Substitutions in a nanobody against Hsp15

The target is heat shock protein Hsp15 from Geminicoccaceae.

Target sequence: MNASELRLDKWLWHARFARSRDKAAALIQERKVRINGQLATKLHHRLRLGDVVVLNDPSAIRVMRVRGLGLRRGSATDAVELYETLAVETA

Starting nanobody (both chains are numbered sequentially): EVQLVESGGGQVETGGSLRLSCQASGSILRFVLTAWFRQRPGKEREFVATIARVNGKTTYGSSVKGRFTISRDNAKSTVYLQMNSLKPEDTAVYYCYAVNRFEESWGQGTQVTVSS

Every structure and effect described here comes from computational prediction rather than measurement.

Round 1. Q: The binder's K57 forms a salt bridge with target E84, its Y97 rests on target G37, and its R101 hydrogen-bonds with target N56, D57 and P58. Do K57G, Y97F and R101P compromise recognition? A: Yes, predicted recognition suffers badly, so the starting design remains the reference. F97 still meets target G37, but G57 loses its hold and P101 keeps only the hydrogen bond to target N56. The missing polar contacts are a plausible cause.

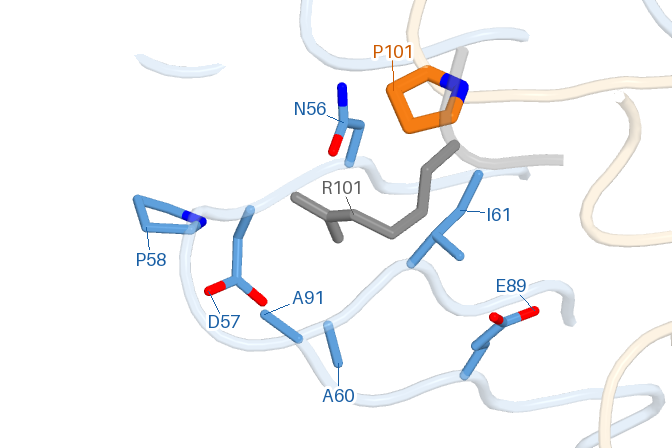
R101P beside target N56, D57, P58 and I61, with the old side chain gray, the new one orange and target residues blue. Dashes in these pictures mark polar contacts in a single prediction; the text counts only contacts that most of the models share.

Round 2. Q: Binder V32, in CDR1, touches target I61, while R53, in CDR2, pairs with target E89. With V32F, R53K and Y97I, would the complex be more or less stable? A: Much less stable, as modelled. F32 reaches more of the target, but K53 and I97 make no lasting contact. Positive charge alone seems insufficient to hold target E89.

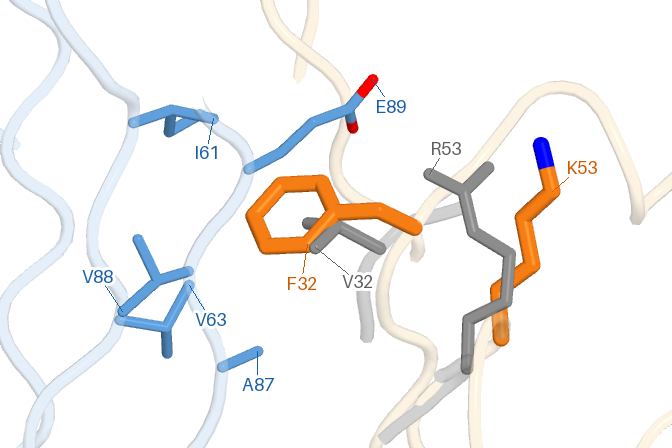
V32F and R53K near target I61, V63, A87 and E89.

Round 3. Q: R53I, K57R and Y97K replace the partners of target E89, E84 and G37. Do they strengthen or weaken the complex? A: They weaken it greatly in the prediction. The binder cannot be placed reliably, so contacts offer no explanation.

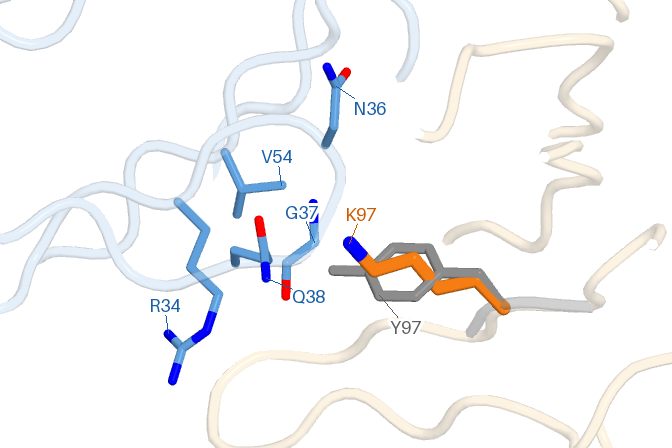
Y97K overlaid on the reference pose, near target R34, N36 and G37.

Round 4. Q: Assume V32N, R53I and T59F replace the residues touching target I61, E89 and L86. Is binding predicted to drop? A: Yes, steeply. No trustworthy arrangement emerges. Isoleucine cannot form a salt bridge and asparagine may suit a nonpolar spot poorly, but the effects cannot be separated.

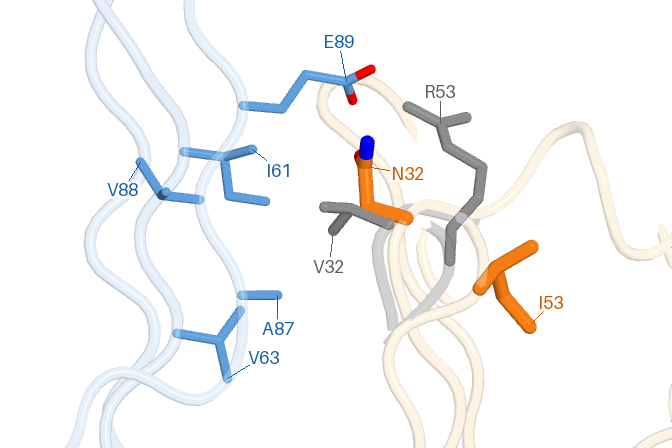
V32N and R53I overlaid on the reference pose, near target I61 and E89.

Round 5. Q: Binder T59 lies against target L86, Y97 against target G37, and R101 against target P58 and I61. Is binding impaired by T59A, Y97I and R101K? A: Yes, predicted binding is severely impaired. A59 and I97 only graze their partners, and K101 reaches target A91 but loses D57 and I61. Smaller side chains probably loosen the fit in several places.

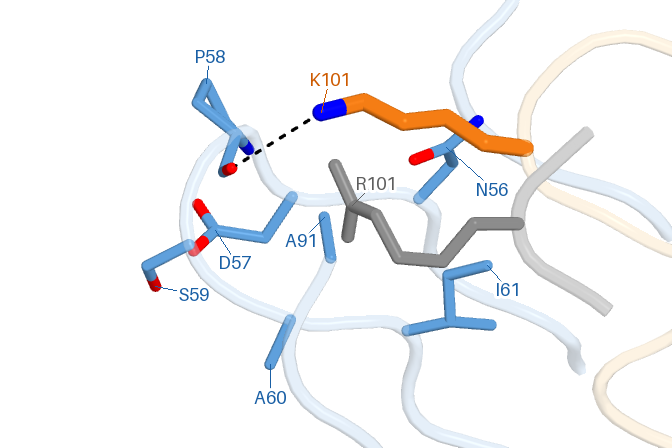
R101K among target N56, D57, P58, I61 and A91.

Round 6. Q: Binder A52 just brushes target L86 and A87, next to the R53 salt bridge. Do A52S, R53I and R101K compromise recognition? A: Yes, modelled recognition is compromised. The binder shifts: S52 hydrogen-bonds to target E89, I53 has no stable partner, and K101 touches only target A91. The new bond apparently cannot replace what the arginines supply.

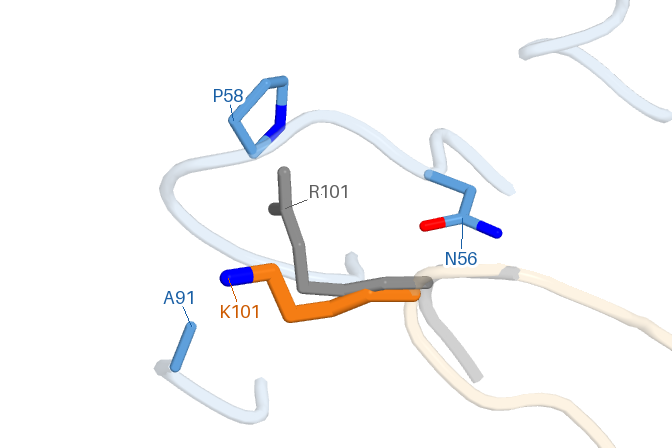
R101K near target N56, P58 and A91, with the reference binder overlaid on the new pose.

Round 7. Q: V32G, A52I and R53S alter residues facing target I61, A87 and E89. Would the complex be more or less stable with them? A: Less stable, by prediction. I52 settles against target A87, V88 and E89, but G32 and S53 offer little, and binder L33 leaves target L86 and A87. These losses seem to outweigh the added packing.

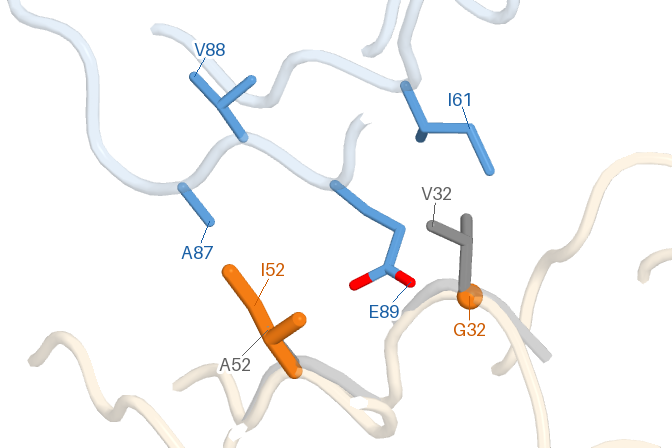
V32G and A52I near target I61, A87, V88 and E89, with the reference binder overlaid on the new pose.

Round 8. Q: Binder L33, in CDR1, nestles against target V63, L86 and A87. Does L33R strengthen or weaken the complex? A: It sharply weakens the computed complex, leaving the binder's placement uncertain. This nonpolar patch likely cannot repay the cost of taking a charged group out of water.

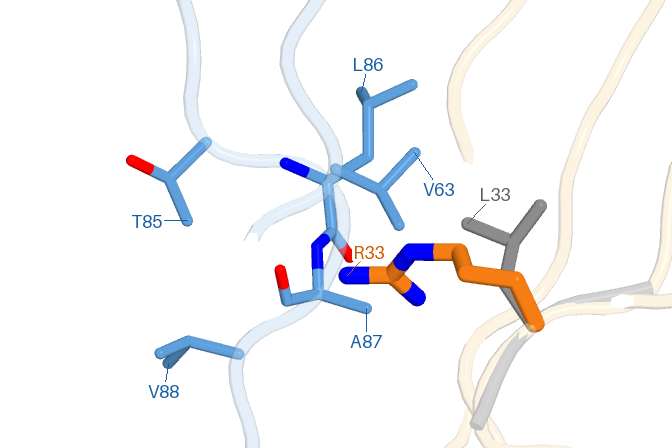
L33R overlaid on the reference pose, near target V63, L86 and A87.

Round 9. Q: Binder R101, in CDR3, bonds to the backbone of target D57 and P58 and leans on target I61. Assume R101S is introduced alone. Is binding predicted to drop? A: Yes, it is predicted to drop. S101 retains only its backbone bond to target N56, and distant salt bridges to target R48 and E84 also disappear. Serine is probably too short to stand in for arginine.

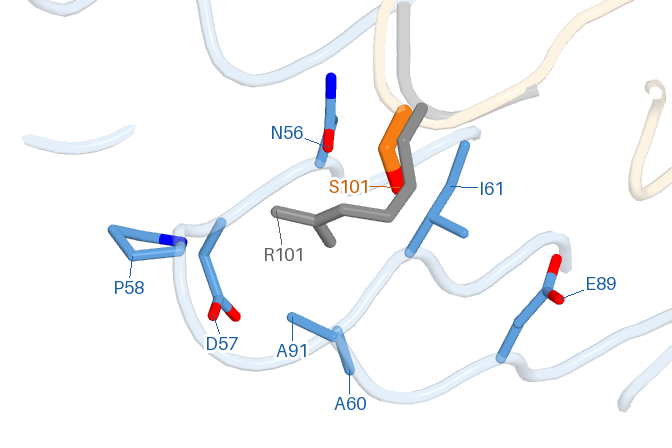
R101S beside target N56, D57, P58 and I61.

Round 10. Q: Binder E104, in CDR3, lies against target R34 and forms a salt bridge with it. Is binding impaired by E104Q? A: Not at all; predicted binding is enhanced, and this variant becomes the reference. Q104 stays against target R34 and gains a hydrogen bond to the backbone of target G37. An amide can donate a hydrogen bond where a carboxylate cannot, which may more than offset the lost charge pair.

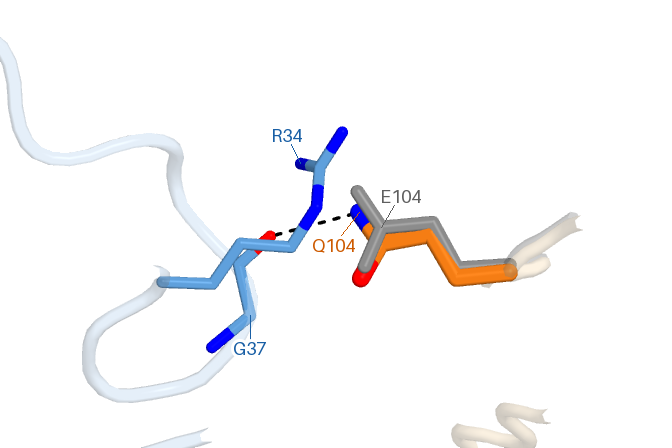
E104Q beside target R34 and G37.

Round 11. Q: Binder V99, in CDR3, only skims target I61 and V63. Does V99I compromise recognition? A: No, predicted recognition is essentially unaffected, and the reference keeps V99. I99 makes firmer contact with target V54 and I61, but the extra packing brings no evident benefit.

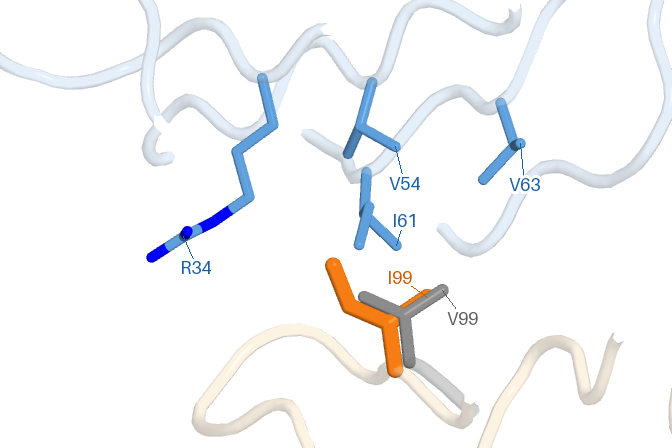
V99I near target V54, I61 and V63.

Round 12. Q: Binder V32 touches target I61, A52 grazes target L86, and Q104 engages target R34 and G37. With V32H, A52L and Q104F, would the complex be more or less stable? A: It is expected to be far less stable, and no dependable pose is found. Phenylalanine lacks glutamine's hydrogen-bonding amide, though crowding by any of the larger side chains could also matter.

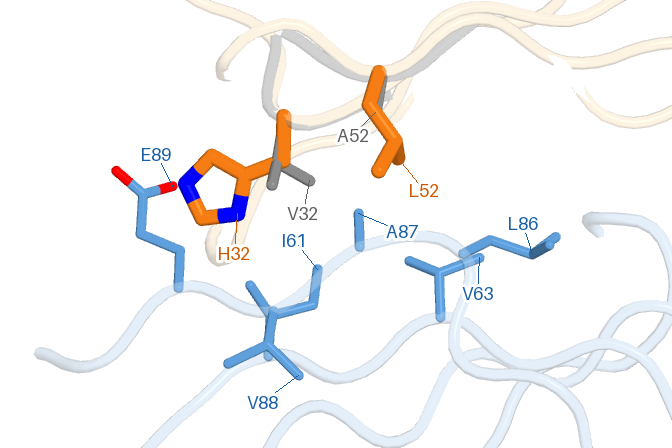
V32H and A52L overlaid on the reference pose, near target I61, L86 and E89.

Round 13. Q: Binder V32 and R101 both touch target I61, while L33 covers target V63, L86 and A87. Do V32Y, L33F and R101V strengthen or weaken the complex? A: They greatly weaken the modelled complex. Both aromatic rings broaden their contacts, but V101 lacks the hydrogen bonds to target N56 and P58, and the salt bridge to target E84 goes. Losing R101 is a plausible contributor, given round 9.

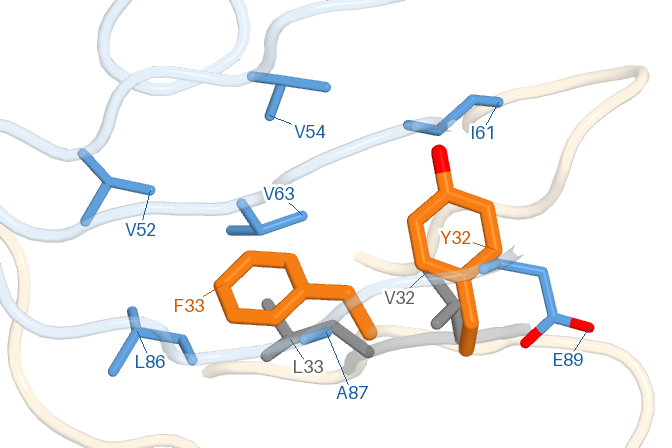
V32Y and L33F among target V52, I61, V63, L86 and E89.

Round 14. Q: Binder L33 sits on the nonpolar patch, N100 hardly reaches target N56 and I61, and F102 has no consistent partner. Assume L33F, N100S and F102L are introduced. Is binding predicted to drop? A: No, it is predicted to rise greatly, and all three enter the reference. F33 extends to target V52, while S100 and L102 remain largely disengaged. Binder V32, R45 and T50 gain contacts with target E89, N36 and L86, respectively. Fuller coverage of the patch is a reasonable explanation, but the CDR3 substitutions could help indirectly.

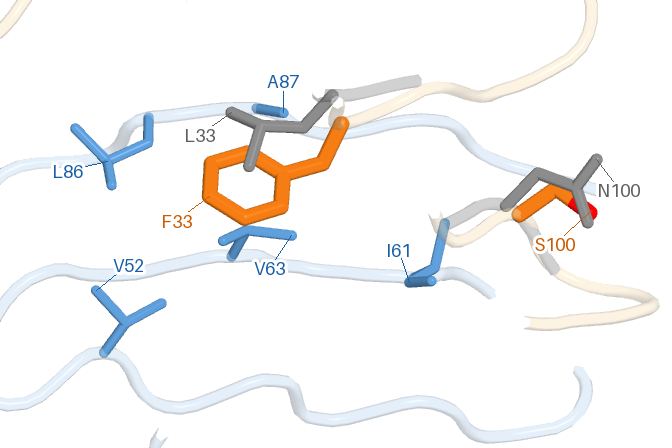
L33F and N100S near target V52, I61, V63, L86 and A87.

Round 15. Q: Binder F33 now spans target V52, V63, L86 and A87. Is binding impaired by F33A? A: Yes, computed binding is impaired, so F33 stays. A33 scarcely reaches target V63 and A87. This suggests that nonpolar bulk matters here, although it does not compare phenylalanine with leucine.

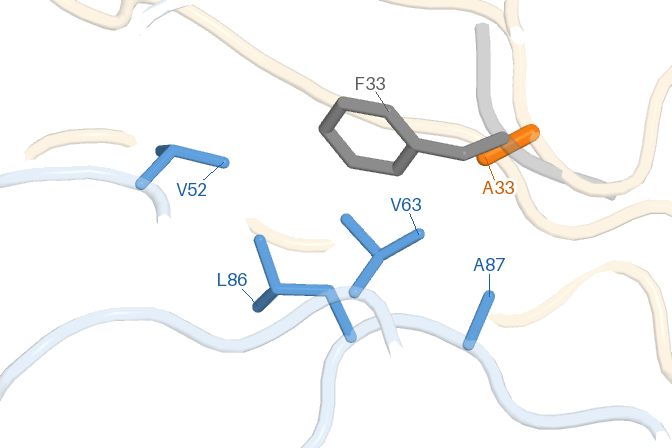
F33A facing target V52, V63, L86 and A87.

Round 16. Q: Binder T59, in CDR2, rests on target L86. Does T59N compromise recognition? A: No, predicted recognition is about the same, and the reference keeps T59. N59 preserves that contact and adds hydrogen bonds to target R65 and E84. These may simply replace bonds to water, for little net gain.

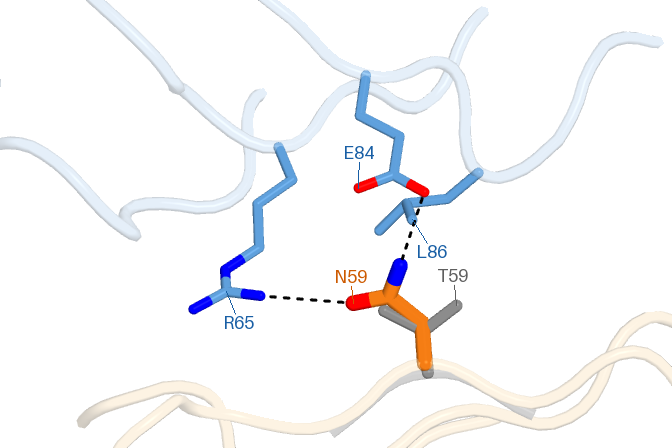
T59N beside target R65, E84 and L86.

The best design overall comes from round 14. It carries L33F, N100S, F102L and E104Q, has a confidently modelled interface, and is predicted to bind far better than the starting nanobody.

Final sequence: EVQLVESGGGQVETGGSLRLSCQASGSILRFVFTAWFRQRPGKEREFVATIARVNGKTTYGSSVKGRFTISRDNAKSTVYLQMNSLKPEDTAVYYCYAVSRLEQSWGQGTQVTVSS

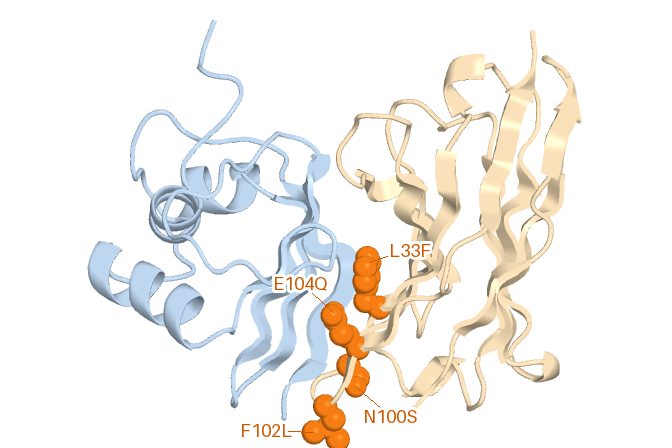
The final complex, with the target pale blue, the binder pale orange and the side chains that differ from the start as orange spheres.

What does this target want from a binder? The predictions favor a large nonpolar side chain at binder position 33, covering the strand residues V52, V63, L86 and A87 of the target. The best design uses phenylalanine, alongside S100 and L102, whose separate roles are unresolved. At position 104, the predictions prefer glutamine to glutamate, apparently because it engages both target R34 and the backbone of target G37. At position 101 they favor the long reach of arginine toward target P58 and I61.

They also support keeping binder R53 opposite target E89 and binder Y97 against target G37, though these are only ever changed together with other residues. They disfavor arginine or alanine at position 33 and a short side chain at 101, and no combination replacing binder V32 helps. Extra contacts alone, as at binder positions 59 and 99, need not improve predicted binding.